# Design review: a minibinder for a DUF4843 domain-containing protein

The binder covers a surface made mostly of β-strands, where aromatic and aliphatic side chains lie among several acidic ones and a loop supplies an arginine. This surface belongs to a DUF4843 domain-containing protein from Flavobacteriaceae.

Target sequence: MKKFRIGILFFLSIIAAASCEKDDICVEGDTPLLVIEFYNISDTAALKTVPTLRVVGVGQNVTVNTVADRTALSTISIPLKTDADNTSFIMISGSASAEDGSETGNIDTINFSYERLEDFLSRGCGFVVNYDSLQANVTTDDDNWIQDIQITRSQVINSDSTHVKIFH

Starting binder, 79 residues: PSALVRLIMKYNKKLFDSLKGDYENGIIKSEDNRAEFLALEARFYELDADENVTEAEAKELQAGQRSLYEKIEAALAAQ

Predicted starting complex, target first:
């Protein structure tokens, strides 16, 4: 797309304003979100909501903005880092606040690791980051609510279908 | 080559085509940057024809192409 848009701009080299209307929107410029579905460990074909799910990127002090906080969800889409080869999340099942403000839900930490692929779209749109070789690892403790993880699509090149199944 | 290496080389071709257009259309002006493009062009064709291209080789080409792209963008911004 950028080569096409640059060709048009080169042709109309003096008319910068006209090119803005033609090529300002980069529909394919969005980095894909990681799509996760939650399933019942005892009936692996059945979706199972996580009660009052809270998702926080490790190192952040706010929840992930693509996930409705403390909501019963069976599917989420979350952003992966574009400037590192892995992204970790705190995922809290049954998230709630005690009277003193402390977290009372069950906290698990999951790391997603991957190879970053830089897909050049055009000079106007730049690069989009896609991901390949997706792997997931849950930090093990005695109290994990996440029982198993299955990578169903190790390439994250769009958000049109599920990449990860989490069983609980 | 592995499915991952083929995908990296597919993305390398997209940026290569853009750099080649820049070269042919006179967008790359400095002699150093023009020489750098010619070296990257030769390397691209070498790897594209190589049934045994490695992930390391494909990523090295990608990084070289990205470096030249950034130099060209910087030169255009300085105009």
């Amino acid at each position: 797309m950028k080569k096409f848009r640059i060709g048009i701009l080169f042709f109309l080299s003096i008319i910068a304003a006209a090119s803005c209307e033609k090529d300002d929107i980069c529909v394919e410029g969005d980095t894909p979100l990681l799509v996760i579905e939650f399933y019942n460990i005892s009936d692996t074909a059945a979706l199972k909501t996580v009660p009052t799910l809270r998702v926080v990127g490790v190192g952040q002090n706010v929840t992930v903005n693509t996930v409705a906080d403390r909501t019963a969800l069976s599917t989420i889409s979350i952003p992966l880092k574009t400037d590192a080869d892995n992204t970790s999340f705190i995922m809290i099942s049954g998230s709630a606040s005690a009277e003193d403000g402390s977290e009372t839900g069950n906290i698990d930490t999951i790391n997603f690791s991957y190879e970053r692929l830089e897909d050049f779209l055009s000079r106007g749109c730049g690069f989009v980051v896609n991901y390949d070789s997706l792997q997931a690892n849950v930090t093990t403790d005695d109290d994990n609510w996440i029982q198993d993880i299955q990578i169903t699509r190790s390439q994250v090149i769009n958000s049109d279908s599920t990449h990860v199944k989490i069983f609980h | 080559p592995s499915a991952l290496v083929r995908l990296i080389m597919k993305y390398n071709k997209k940026l290569f085509d853009s750099l080649k257009g820049d070269y042919e259309n006179g967008i790359i002006k400095s002699e150093d940057n023009r020489a750098e493009f010619l070296a990257l062009e030769a390397r691209f064709y070498e790897l594209d024809a190589d049934e045994n291209v490695t992930e390391a080789e494909a990523k090295e080409l990608q990084a070289g192409q990205r470096s030249l792209y950034e130099k060209i963008e910087a030169a255009l911004a300085a105009q």

Helices 1 and 3 of the binder face the target, whose strand residues here include E115, L117, D119, F120, F127 and D132, with R123 in the loop. Every structure and outcome below is computed, and however believable, none has been measured. Each design swaps one or two binder residues and is compared with the template, meaning the best design so far.

## 1. Y69->K

Y69->K, in helix 3, is strongly disfavored by the calculation. The tyrosine lies against the target's F120 and F127, whereas the lysine design cannot be docked with confidence. A flexible, charged chain is probably a poor substitute for a ring beside two phenylalanines.

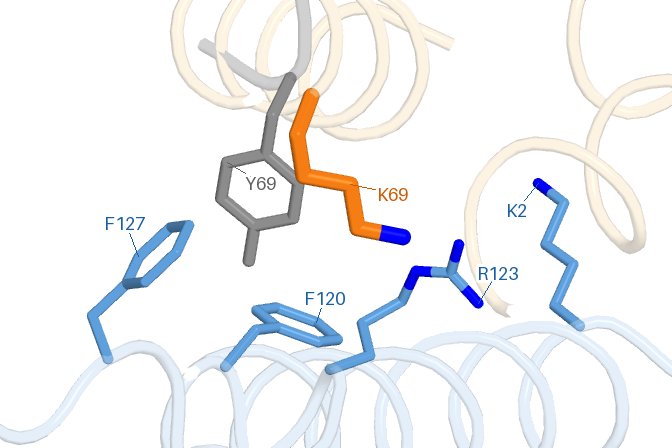
Y69->K near target F120, R123 and F127, with the old side chain gray, the new one orange and target residues blue. Only one of the repeated predictions is pictured each time, with dashes for its possible hydrogen bonds; the text goes by what most predictions agree on, which may be fewer bonds.

## 2. E73->N

E73->N leaves computed binding about the same. This helix 3 glutamate rests against the target's R123 in a salt bridge, and asparagine offers a hydrogen bond instead. The charge appears dispensable, but the template keeps E73.

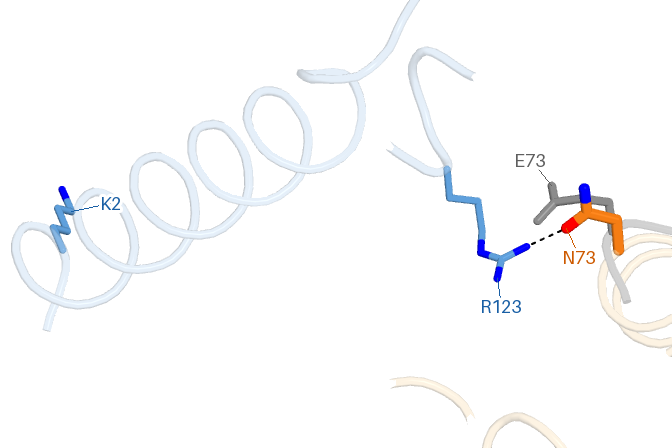
E73->N beside target K2 and R123.

## 3. D22->N

With D22->N in helix 1, computed binding goes down sharply. The aspartate also forms a salt bridge with the target's R123, but here the amide leaves no reliable model of the complex. Since the two side chains are nearly the same size, the negative charge is probably what counts.

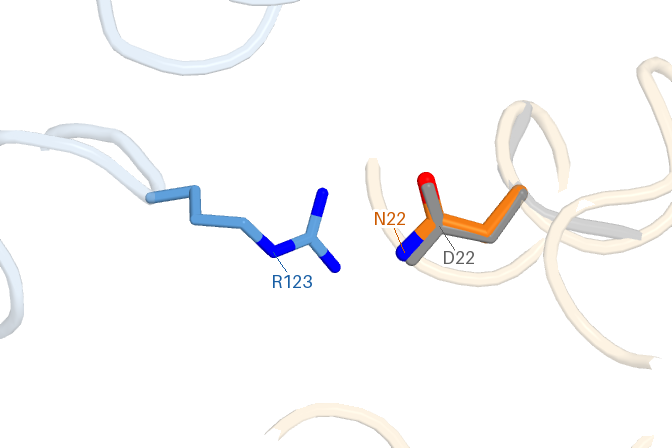
D22->N near target R123, with the variant overlaid on the template's pose.

## 4. E73->W

E73->W gives a poorer predicted binder. Tryptophan still touches the target's R123 but makes no salt bridge. Asparagine gives up that bridge without penalty, so the likelier problem is a bulky ring with no polar bond to the arginine.

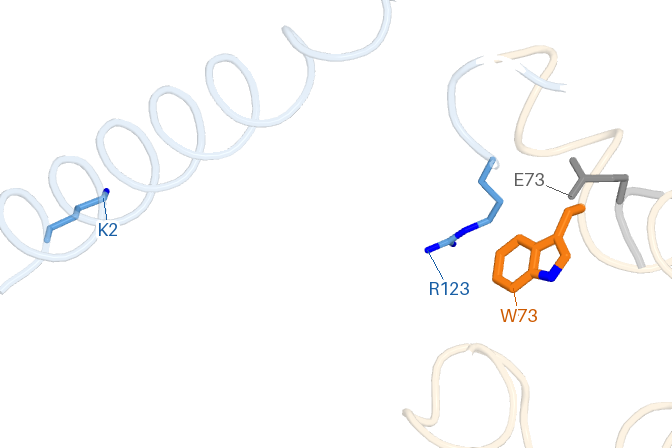
E73->W next to target K2 and R123.

## 5. S18->F

The calculation favors S18->F, in helix 1. Serine contacts only the target's F120, while phenylalanine reaches both F120 and R123, and binder K14 gains a hydrogen bond to the F120 backbone. The ring plausibly helps by covering more of the aromatic patch and the arginine. This design becomes the template.

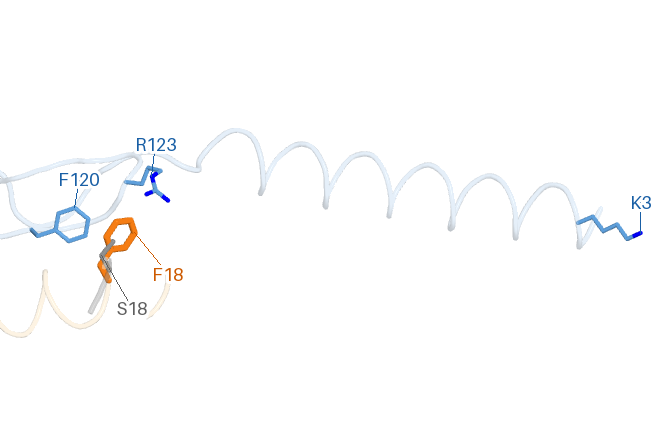
S18->F with target K3, F120 and R123.

## 6. L7->Y and K14->S

Computed binding goes down when L7->Y and K14->S are combined in helix 1. Position 7 leaves the target's L117 for Q155. Position 14 exchanges a salt bridge with the target's D119 for a hydrogen bond and loses its bond to the F120 backbone. Either swap could be responsible, and neither is kept.

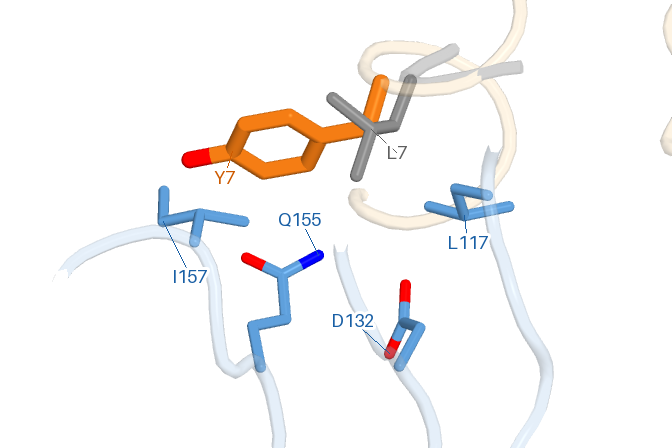
L7->Y among target L117, D132, Q155 and I157.

## 7. Y69->D and L76->Q

Together, Y69->D and L76->Q make a far poorer predicted binder, with no dependable placement on the target. In the template, these helix 3 residues cover the target's F120 and F127 (Y69) and R123 (L76). Losing the ring may be enough, as design 1 suggests, but the effect of Q76 cannot be separated.

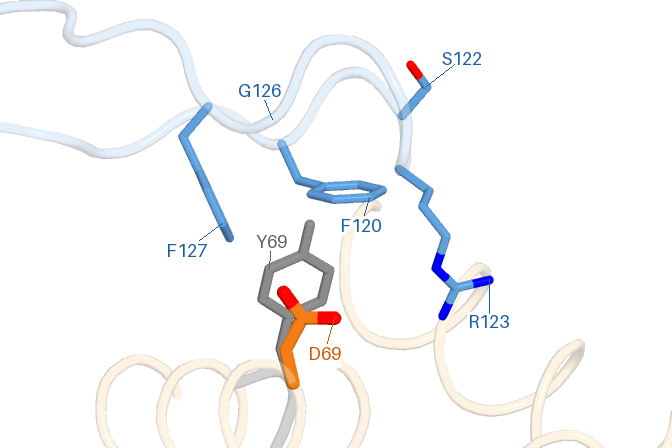
Y69->D near target F120, R123 and F127, with the variant superimposed on the template's pose.

## 8. I27->K

The calculation is largely indifferent to I27->K. This loop isoleucine only grazes the target's R123, and lysine puts a like charge nearby. A flexible side chain at the rim can presumably avoid much of the repulsion. The template is unchanged.

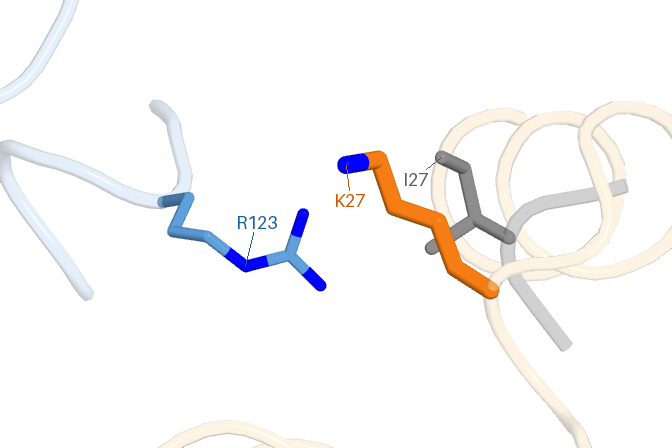
I27->K close to target R123.

## 9. E55->A and I72->V

E55->A with I72->V, both in helix 3, leaves computed binding roughly level. Alanine removes a negative charge near the target's E115 and makes no lasting contact, while valine, like isoleucine, just brushes R123. Both positions look peripheral, and neither swap is adopted.

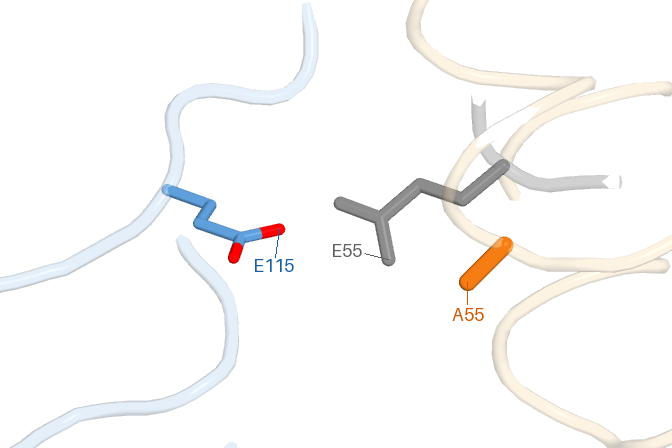
E55->A opposite target E115.

## 10. L4->K and I8->L

Computed binding goes up with L4->K and I8->L in helix 1. Position 4 gives up the target's L117, stays against D132 and gains a salt bridge with E115, while position 8 loosens its contact with L117. Three more contacts appear: the binder's A3 makes a backbone hydrogen bond to target Q155, its L7 meets I157, and its Y11 settles against N130.

Lysine suits these acidic surroundings, but neither swap is tested alone, so the credit belongs to the pair. Both enter the template.

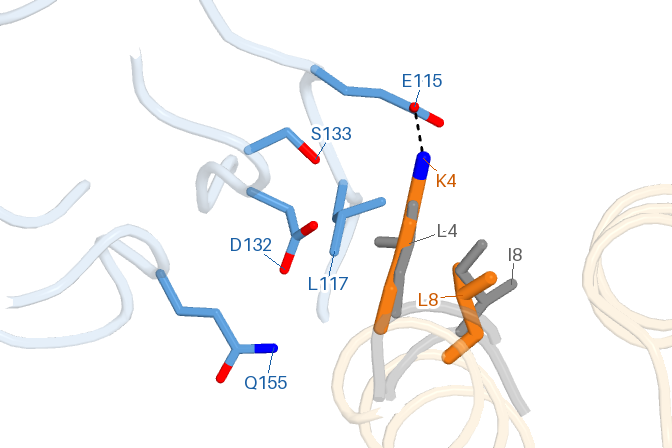
L4->K and I8->L facing target E115, L117, D132 and Q155.

## 11. F18->D

F18->D is disfavored by the calculation. Aspartate still touches the target's F120 and forms a salt bridge with R123, though binder K14 loses its hydrogen bond to the F120 backbone. With the binder's D22 and E73 already paired to that arginine, another acid is probably worth less than the ring. F18 stays.

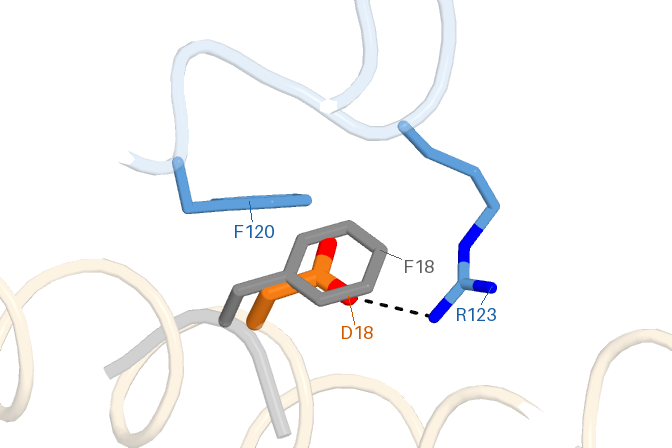
F18->D against target F120 and R123.

## 12. Y69->G

Y69->G sends computed binding far down. The side chain that covers the target's F120 and F127 is gone, and the model finds no trustworthy binding arrangement. Glycine may also weaken the helix, but the simplest explanation shared by all three replacements is the missing ring.

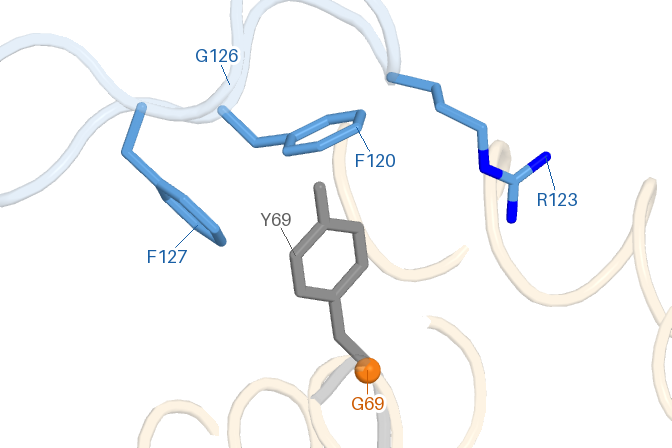
Y69->G near target F120, R123 and F127, with the variant placed on the template's pose.

## 13. L7->E

L7->E yields a much poorer predicted binder. Leucine sits against the target's L117 and I157, whereas glutamate hardly reaches L117. The binder also loses the contacts from its A3 to target Q155, K4 to D132 and Y11 to N130. A carboxylate on this nonpolar patch, with acids nearby, probably unseats the start of helix 1.

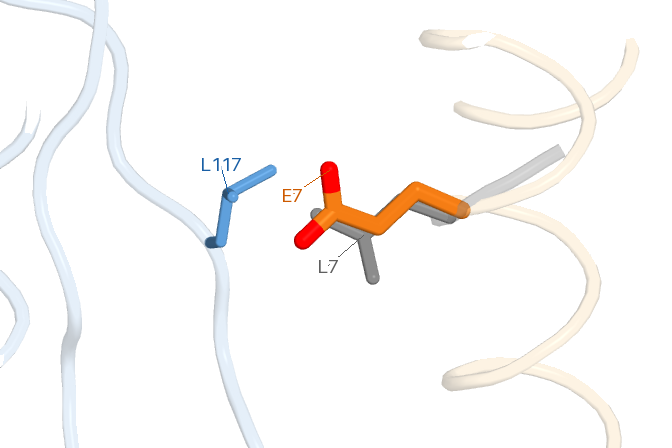
L7->E near target L117, with the old binder overlaid on the new pose.

## 14. K14->N

K14->N produces a better predicted binder and becomes the template. Lysine lies along the target's D119, forms a salt bridge with it and bonds to the F120 backbone. Asparagine makes only a hydrogen bond to D119, while binder L8 moves into fuller contact with target L117. These contacts do not clearly explain the gain.

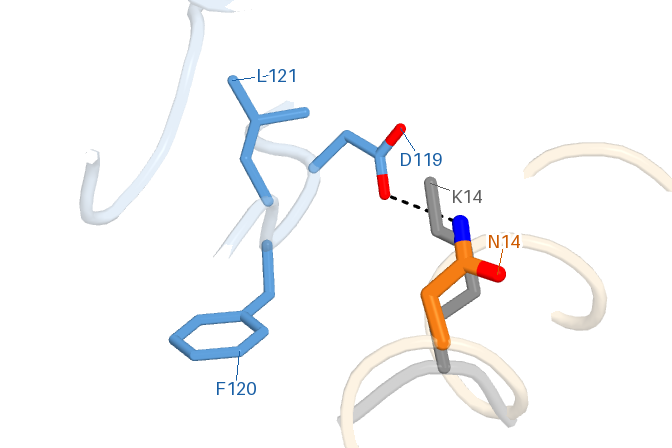
K14->N alongside target D119, F120 and L121.

## 15. I72->T and E73->S

I72->T plus E73->S makes little difference to computed binding. Neither new residue keeps steady contact with the target, so the light touch of I72 and the salt bridge of E73, both to R123, disappear. As in design 2, that bridge seems optional. The template stands.

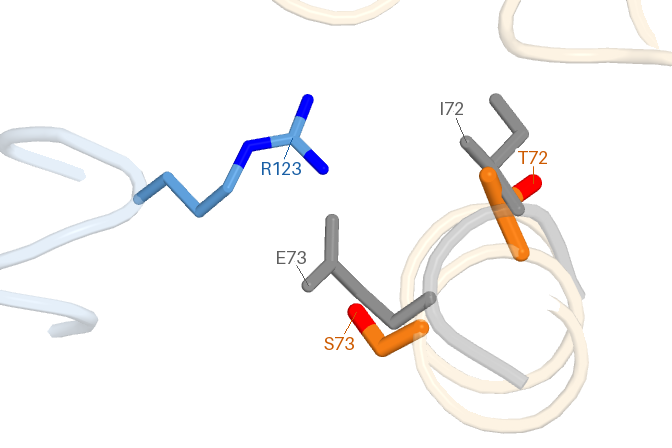
I72->T and E73->S near target R123.

## 16. L7->R

With L7->R, computed binding goes down. Arginine forms a salt bridge with the target's D132, hydrogen-bonds to Q155 and keeps contact with I157, but leaves L117. The binder's A3 loses its bond to Q155, and its Y11 no longer lies against N130. The new polar bonds apparently fail to repay these losses, so L7 is retained.

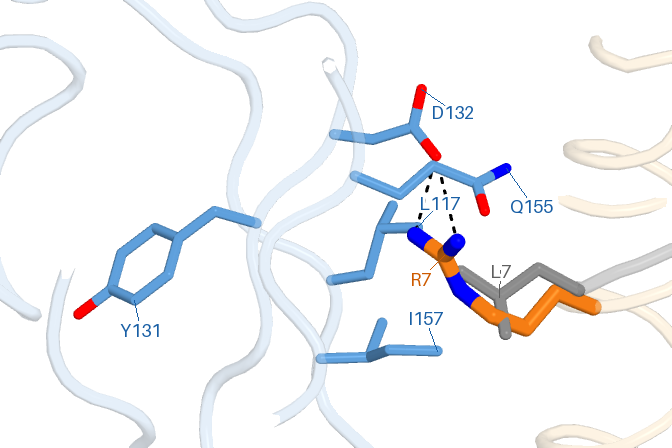
L7->R amid target L117, D132, Q155 and I157.

## The final template

Design 14 is the best overall, carrying L4->K, I8->L, K14->N and S18->F. It is a far better predicted binder than the starting design, and its interface is modelled with confidence.

Final sequence: PSAKVRLLMKYNKNLFDFLKGDYENGIIKSEDNRAEFLALEARFYELDADENVTEAEAKELQAGQRSLYEKIEAALAAQ

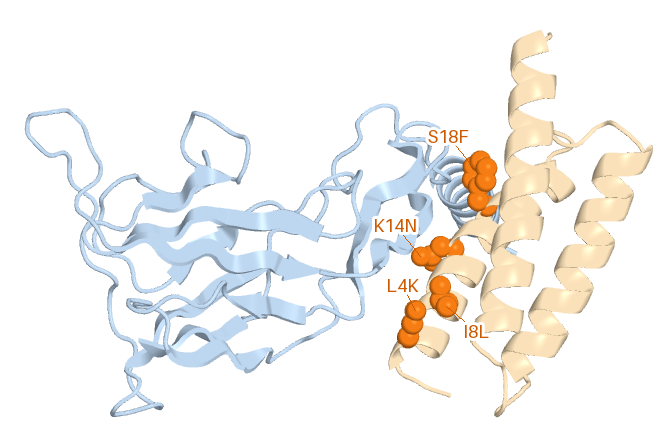
The final complex, with the target pale blue, the binder pale orange and the changed side chains as orange spheres.

## What this target wants

The predictions favor aromatic rings at binder positions 18 and 69 over the target's F120 and F127, and an acid at 22 to meet R123. At position 7 they favor leucine against the target's L117 and I157. They also prefer asparagine to lysine at 14, and K4 with L8 as a pair. The binder's Y11, L15, K59 and R66 add modelled contacts along the strands but are never varied, so their importance is untested.

The calculation tolerates the swaps tried at binder positions 27, 55 and 72, and small polar residues at 73. It argues against removing the ring at 69, neutralizing D22, placing tryptophan at 73, or trading the nonpolar side chains at 7 and 18 for charged ones, even when a new salt bridge forms.